Interviewer: A lysine stands out on one strand of our target, a bacterial 1,4-alpha-glucan branching enzyme or possibly one domain of it. It offers both a positive tip and a long nonpolar stem, with phenylalanine, leucine and isoleucine close by in the chain.

The target sequence is: MAEGKTTVDHDAIRKWVESRGGSPSRVKGTGGKSDAGLLRVDFGPAEEGLEKISWTEFFETFERNKLAFLYQDEDDSRFNKLIRRDGK

The starting binder, a nanobody, is: QLQLVESGGGLVQAGGSLRLSCTASGSAYDMGWFRQGPGKEREFVASIDYSNGRTYYVDSVKGRFTISRDNAKNTLYLQMNSLKSEDTAVYYCAATGDPYSNIFDHWGKGTRVTVSS

A model of the two together, with the target as the first chain:
Amino acid sequence: MAEGKTTVDHDAIRKWVESRGGSPSRVKGTGGKSDAGLLRVDFGPAEEGLEKISWTEFFETFERNKLAFLYQDEDDSRFNKLIRRDGK
Amino acid sequence: QLQLVESGGGLVQAGGSLRLSCTASGSAYDMGWFRQGPGKEREFVASIDYSNGRTYYVDSVKGRFTISRDNAKNTLYLQMNSLKSEDTAVYYCAATGDPYSNIFDHWGKGTRVTVSS
Repeated sequence: MAEGKTTVDHDAIRKWVESRGGSPSRVKGTGGKSDAGLLRVDFGPAEEGLEKISWTEFFETFERNKLAFLYQDEDDSRFNKLIRRDGK
Repeated sequence: QLQLVESGGGLVQAGGSLRLSCTASGSAYDMGWFRQGPGKEREFVASIDYSNGRTYYVDSVKGRFTISRDNAKNTLYLQMNSLKSEDTAVYYCAATGDPYSNIFDHWGKGTRVTVSS
């Protein structure tokens, strides 16, 4: 059952991340008002070099860059990566 | 700048083994293997984290495939054992190009693996 899954569904991403205690973040010093920067998920305690952003900001940048969320649906897995849609 | 070149693909009988290699010409951080079978979408196969060396596998290859990395050679490997016809695909090497990026946005051209029954 532990599979590498890919999704673009915002609610699925949020639920997967939050159920594991994570929050949307960006790499500090990247981004601005129109782009949240290099997107990350942070599973606290807060990692130096990351700053929290809203899910709204996360998904706006996610859609702008045509990303997909790669994750494992295992109970304790925190594995996630971003890939571009169409494998580019 | 970062370029990824896969090798080691070929034709192999079911039950056989192949070892894929991916040589990076630059700084590659997190690395992984993806594959695309005929008429299918690209799927995740395995990855290895740069910072801690942790590995991840899709369930269909667990126990049969092993991802590893030789930092001295800047080379990623995929040892594929007990191959099945459903493993037939073009295998792509992927990497993040920045130590802080979480985006696999650097890709090789792929190497073809054909598993005959």

How are its variants judged?

Designer: Every structure and outcome here comes from a computer prediction of the interface, with nothing measured in a lab. Numbering runs sequentially along each chain, not by an antibody scheme, which makes that lysine K81. Each trial is compared with the working design, the best one up to that point.

Interviewer: What does D30E, in the binder's CDR1 loop, do?

Designer: It comes out behind the start in the prediction. Glutamate keeps the negative charge and reaches one carbon farther. Neither version can be placed reliably on the target, so no contacts explain the drop, and D30 stays.

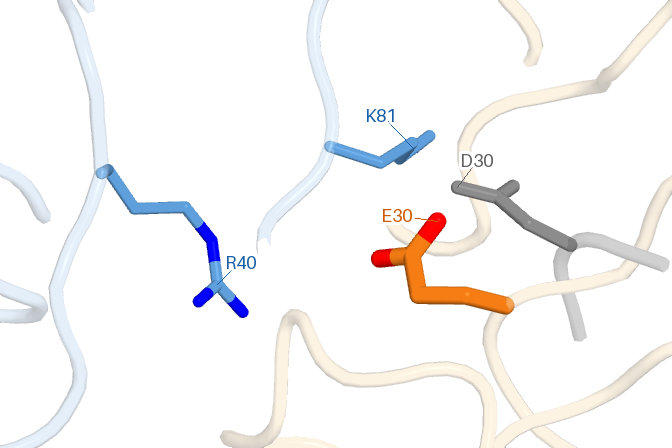
The D30E mutation is shown with target R40 and K81, with the old side chain in gray, the new one in orange and target residues in blue. Each close-up shows one of several predicted models, with close polar atoms joined by dashes; the text counts only contacts that most of the models share.

Interviewer: And N102Q, in CDR3?

Designer: Predicted affinity decreases. This also adds a carbon while keeping the end group, here an amide. The binding geometry is again too uncertain, before and after, to supply a reason. The binder keeps N102.

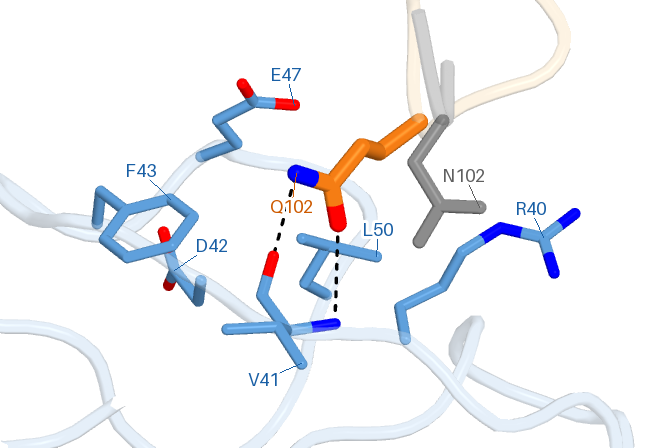
N102Q is shown with target R40, D42, F43 and E47, the old binder laid onto the new pose.

Interviewer: How does Y100L fare in the same loop?

Designer: It comes out ahead in the prediction and enters the working design. With tyrosine the binder has no dependable placement. With leucine it has one, in which L100 rests against target V27 and forms a backbone hydrogen bond to target R40. A smaller, more flexible side chain may fit beside that valine more easily than a ring.

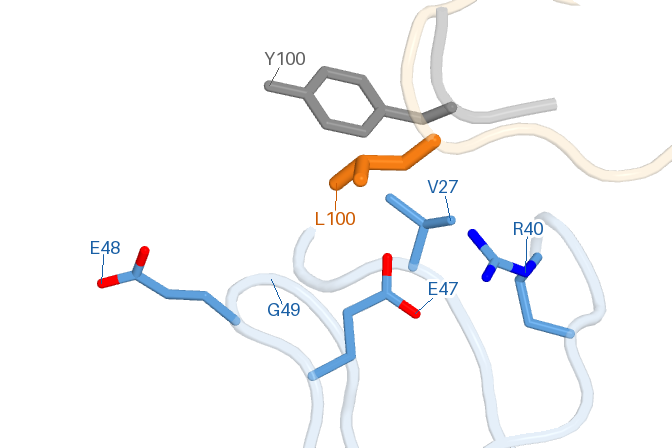
Y100L appears with target V27, R40 and E47 through G49.

Interviewer: What about F104L, farther along CDR3?

Designer: Predicted affinity increases, so it is carried forward with Y100L. Phenylalanine lies against target K81 and I83, while leucine in this model keeps only K81 of the two. The hydrogen bond between its backbone and that of target L82 persists, and binder N102 gains a hydrogen bond to K81. Less bulk may let the loop settle better along the strand.

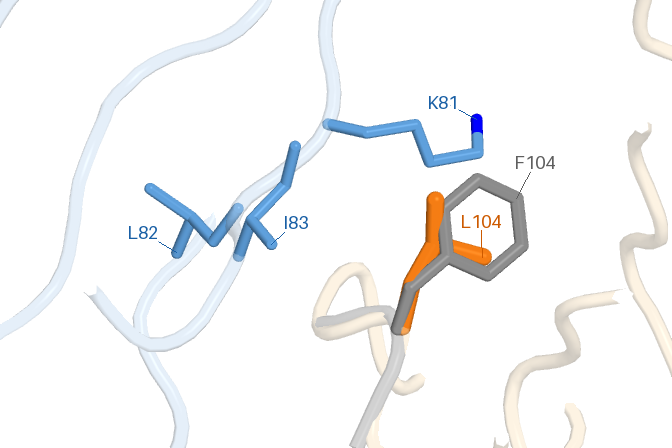
F104L is drawn beside target K81, L82 and I83.

Interviewer: What happens with Y56L, just beyond CDR2?

Designer: The variant falls far behind in the prediction. Binder Y56 sits against target Q72 and F79, and with leucine there the complex no longer has a reliable arrangement. The broad ring probably gives F79 a surface that leucine cannot match. Y56 is retained.

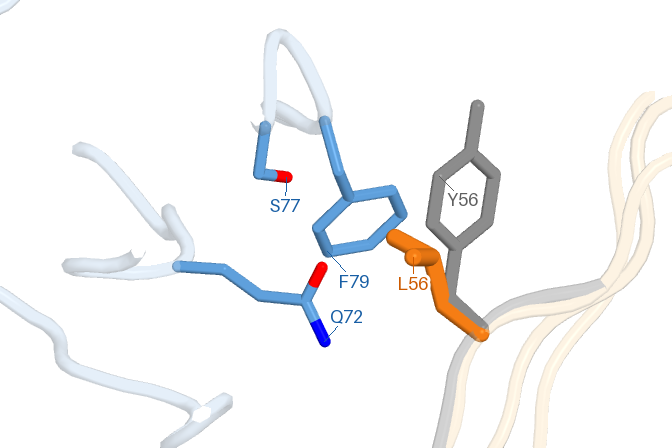
Y56L is shown with target Q72, S77 and F79, the variant laid onto the earlier design's pose.

Interviewer: Back in CDR3, what comes of I103L?

Designer: That one comes out ahead in the prediction. Isoleucine contacts target L82, whereas leucine reaches both L82 and I83. The two are the same size, so shape is the likely cause: moving the branch away from the backbone seems to spread the side chain over more of this nonpolar patch. The working design now carries Y100L/I103L/F104L.

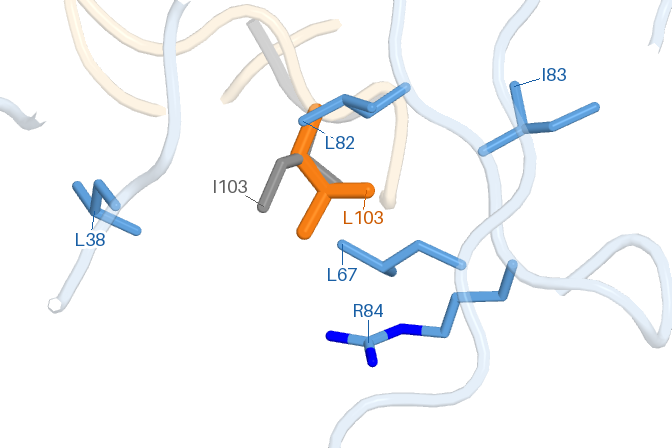
I103L is pictured among target L38, L67, L82, I83 and R84.

Interviewer: And L103V at that same position?

Designer: Predicted affinity goes down, and leucine stays. Valine holds on to target L82 but loses I83. Elsewhere, binder L100 parts from target G49, and binder W107 from target K88. Like isoleucine, valine branches next to the backbone, which supports the idea that such a shape covers this patch less well.

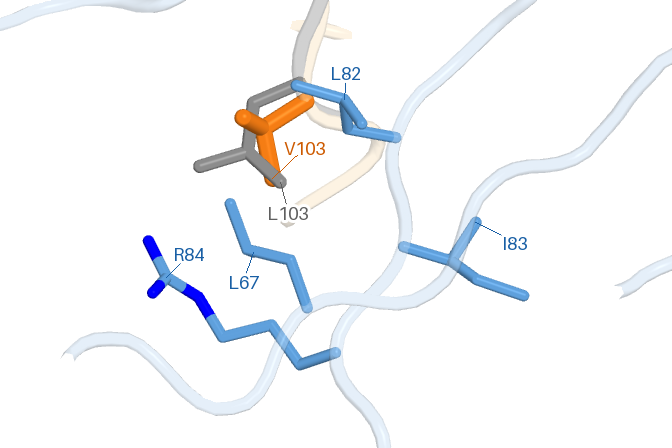
L103V is shown near target L67, L82, I83 and R84.

Interviewer: What does S47F do, at the base of CDR2?

Designer: It comes out behind in the prediction and is dropped. Serine touches target F79, and phenylalanine adds K81. However, binder D49 loses its salt bridge with K81, binder F44 leaves target G4, and the backbone hydrogen bond between binder D59 and target A2 disappears. The ring may crowd the lysine and shift the binder, costing more than it adds.

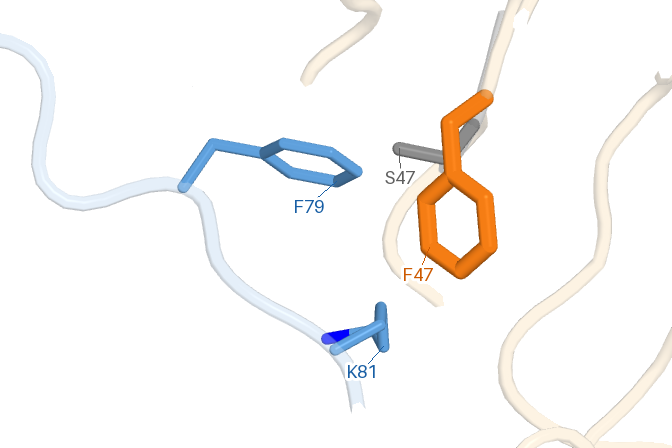
S47F appears beside target F79 and K81.

Interviewer: How about D105L, near the end of CDR3?

Designer: Predicted affinity is about the same. Aspartate forms a salt bridge with target R84, while leucine only grazes R84 and K88. An acid looks a natural partner for these basic residues, yet the bridge appears to contribute little overall. With nothing gained, the working design keeps D105.

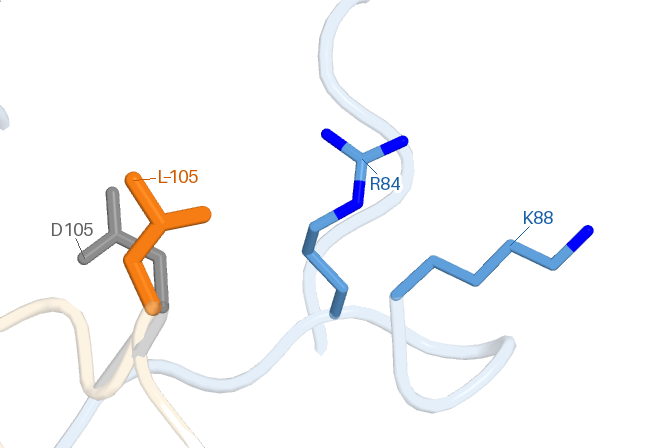
D105L is drawn with target R84 and K88.

Interviewer: Where does L103F land?

Designer: Behind the working design in the prediction. Phenylalanine keeps leucine's contacts with target L82 and I83 and extends to L67 and R84. Meanwhile, binder F44 loses target G4, binder W107 loses target K88, and binder D105 no longer pairs with R84. Making room for the ring may displace the rest of the binder, so touching more residues locally need not help.

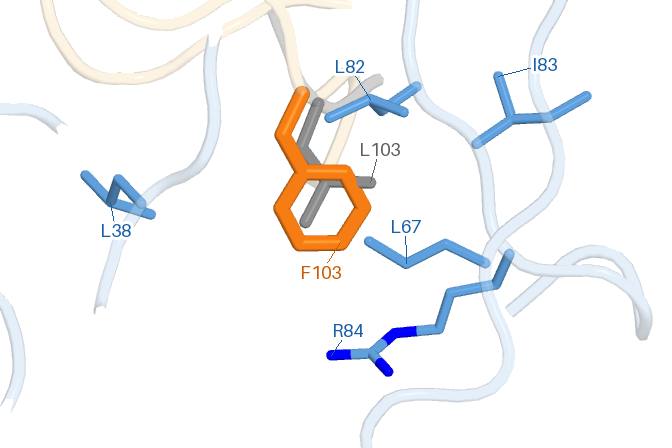
L103F is seen among target L38, L67, L82, I83 and R84.

Interviewer: What about L104V, next door?

Designer: The prediction puts it about level, so L104 remains. In the working design's model, leucine touches both target K81 and I83 and shares a backbone hydrogen bond with L82. Valine preserves all of that, which may be why it is tolerated. The salt bridges from binder D49 to target K81 and from binder D105 to target R84 are lost without a clear net cost.

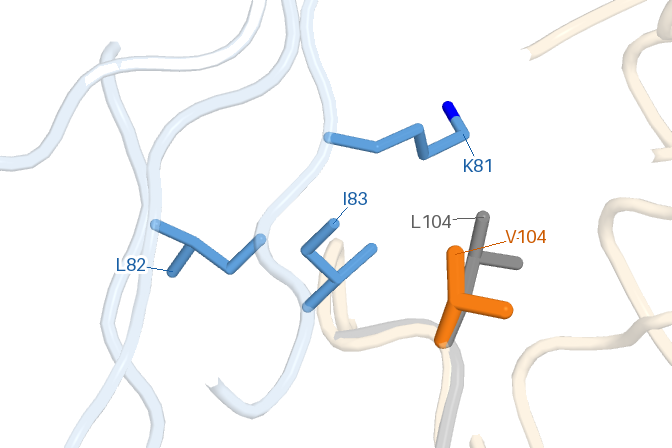
L104V is shown alongside target K81, L82 and I83.

Interviewer: What is the result for L103W?

Designer: A decrease in predicted affinity. Tryptophan keeps target L82 but trades I83 for L38, N65 and L67. The binder also loses the F44 contact with target G4, the D59 backbone bond with target A2 and the D105 bridge to target R84. As with phenylalanine, a large ring seems to disturb distant parts of the interface, and it is not kept.

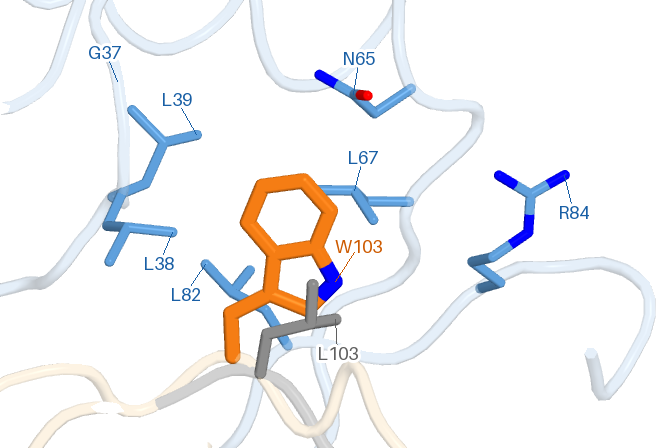
L103W is pictured with target L38, N65, L67, L82 and R84.

Interviewer: And S101V, also in CDR3?

Designer: Predicted affinity decreases sharply, so serine stays. It only brushes target L38 and R40, while valine presses against L38, and binder D59 loses a hydrogen bond to the backbone of target A2. Those changes hardly account for so large a drop. The loop may need a small or polar residue here to hold its shape.

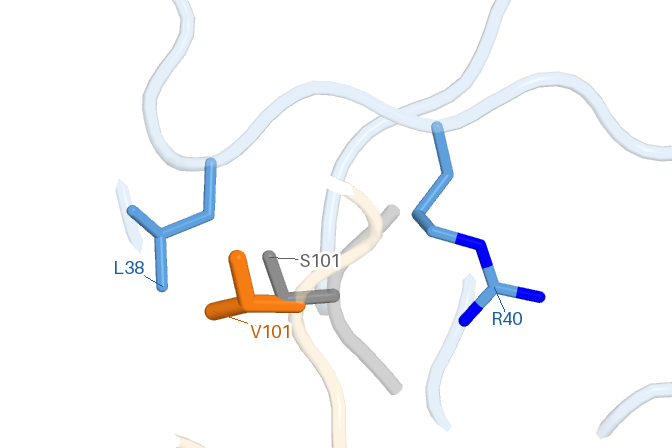
S101V appears with target L38 and R40.

Interviewer: How does L100I compare?

Designer: It trails leucine in the prediction and is set aside. Isoleucine retains the contact with target V27 and the backbone hydrogen bond to R40, but no longer meets G49. Branching near the backbone may leave it less able to span the gap between the target's strand and that loop.

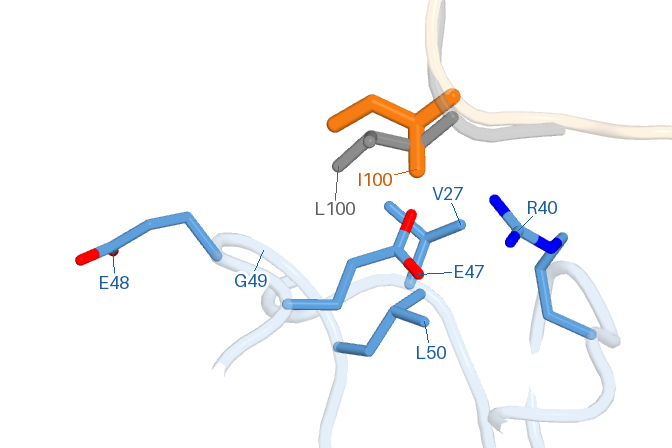
L100I is drawn near target V27, R40 and E47 through L50.

Interviewer: What follows from L104R?

Designer: It comes out far behind in the prediction. Leucine lies against target K81 and I83 with its backbone bonded to L82, whereas the arginine variant has no trustworthy placement. A long, positive side chain plausibly suits neither the lysine's charge nor the isoleucine's nonpolar surface. The working design keeps L104.

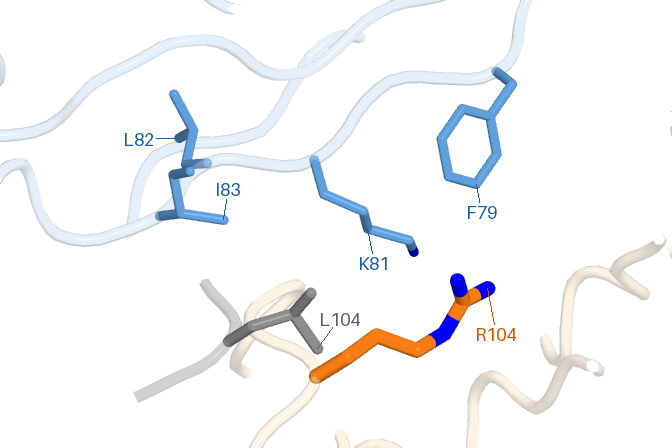
L104R is shown with target F79, K81, L82 and I83.

Interviewer: And the same substitution earlier in the loop, L100R?

Designer: Predicted affinity is essentially unchanged. Arginine still leans on target V27 and keeps the backbone hydrogen bond to R40. Where leucine touches target G49, arginine hydrogen bonds to that residue's backbone, though binder W107 loses target K88. Its stem seems to stand in for leucine while its tip maintains a link to the loop. L100 stays.

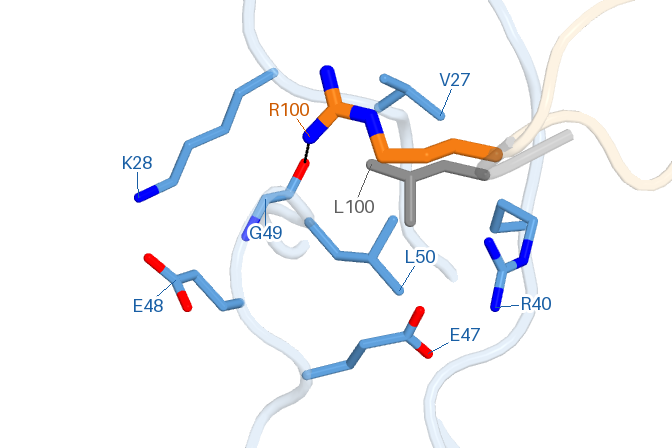
L100R is seen with target V27, K28, R40 and E47 through L50.

Interviewer: What does L103Y give?

Designer: A large decrease in predicted affinity, so it is not adopted. Tyrosine meets target L67 and L82 but gives up I83. Binder F44 separates from target G4, and binder D105 from target R84. Placing a hydroxyl among nonpolar residues may add to the cost of a ring, although the contacts alone do not explain the size of the fall.

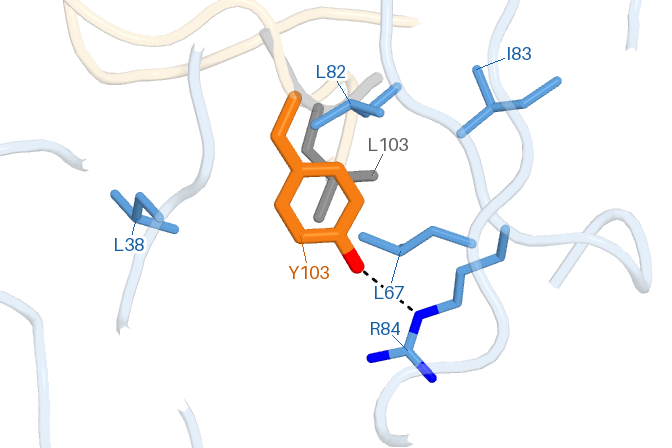
L103Y appears among target L38, L67, L82, I83 and R84.

Interviewer: How does L103E turn out?

Designer: It comes out behind in the prediction, leaving leucine in place. Glutamate also touches target L67 and L82 and misses I83. It forms no salt bridge with nearby target R84, and binder D105 loses its own. A charge beside two leucines probably sheds water without adequate compensation.

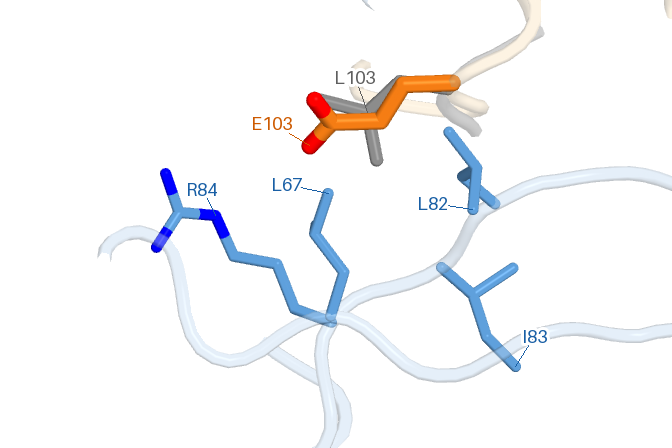
L103E is pictured beside target L67, L82, I83 and R84.

Interviewer: What about S47D?

Designer: It is roughly even with the working design in the prediction, so serine is kept. Aspartate maintains the contact with target F79 and adds a salt bridge to K81. In the working design that lysine already pairs with binder D30 and D49, so another acid may have little to offer.

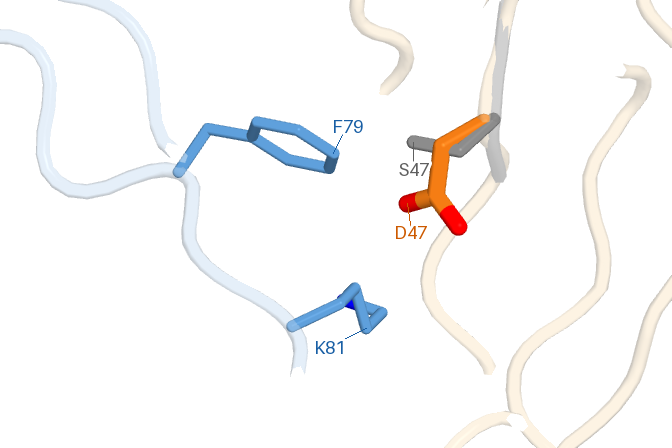
S47D is drawn next to target F79 and K81.

Interviewer: Which design is best overall?

Designer: The one carrying Y100L/I103L/F104L. It comes out far ahead of the start in the prediction, and its modelled interface is moderately confident.

Its sequence is: QLQLVESGGGLVQAGGSLRLSCTASGSAYDMGWFRQGPGKEREFVASIDYSNGRTYYVDSVKGRFTISRDNAKNTLYLQMNSLKSEDTAVYYCAATGDPLSNLLDHWGKGTRVTVSS

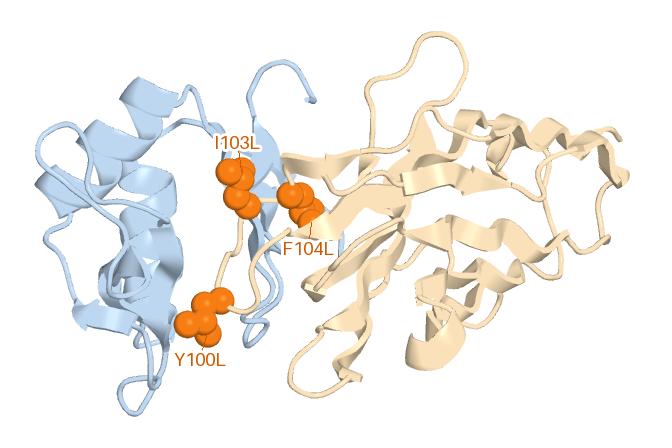
The whole final complex shows the target in pale blue and the binder in pale orange, with the Y100L/I103L/F104L side chains as orange spheres.

Interviewer: So what does this target want from a binder?

Designer: The predictions favor a CDR3 lying along the target strand from N80 to R84, with binder N102 and L104 bonded backbone to backbone with L82. At binder 103 they prefer leucine, covering target L82 and I83, over every alternative tried. Binder 104 suits a modest aliphatic residue, leucine or valine, against target K81 and I83. Binder 100 does best with a side chain reaching both target V27 and G49, as leucine and arginine do.

Outside that loop, they favor keeping binder Y56 against target F79, with a small residue, serine or aspartate, at binder 47. The model also has binder D30 and D49 pairing with target K81, and binder F34 and F44 covering target L70, though the trials do not establish what those contacts are worth.

On the binder, the predictions argue against rings at 47, 100, 103 and 104, arginine at 104, leucine at 56 and valine at 101. They also disfavor isoleucine at 100 or 103, and valine or glutamate at 103. Adding or removing a salt bridge can leave predicted affinity about where it is, and the gains all come from fitting leucines to the target's nonpolar surfaces.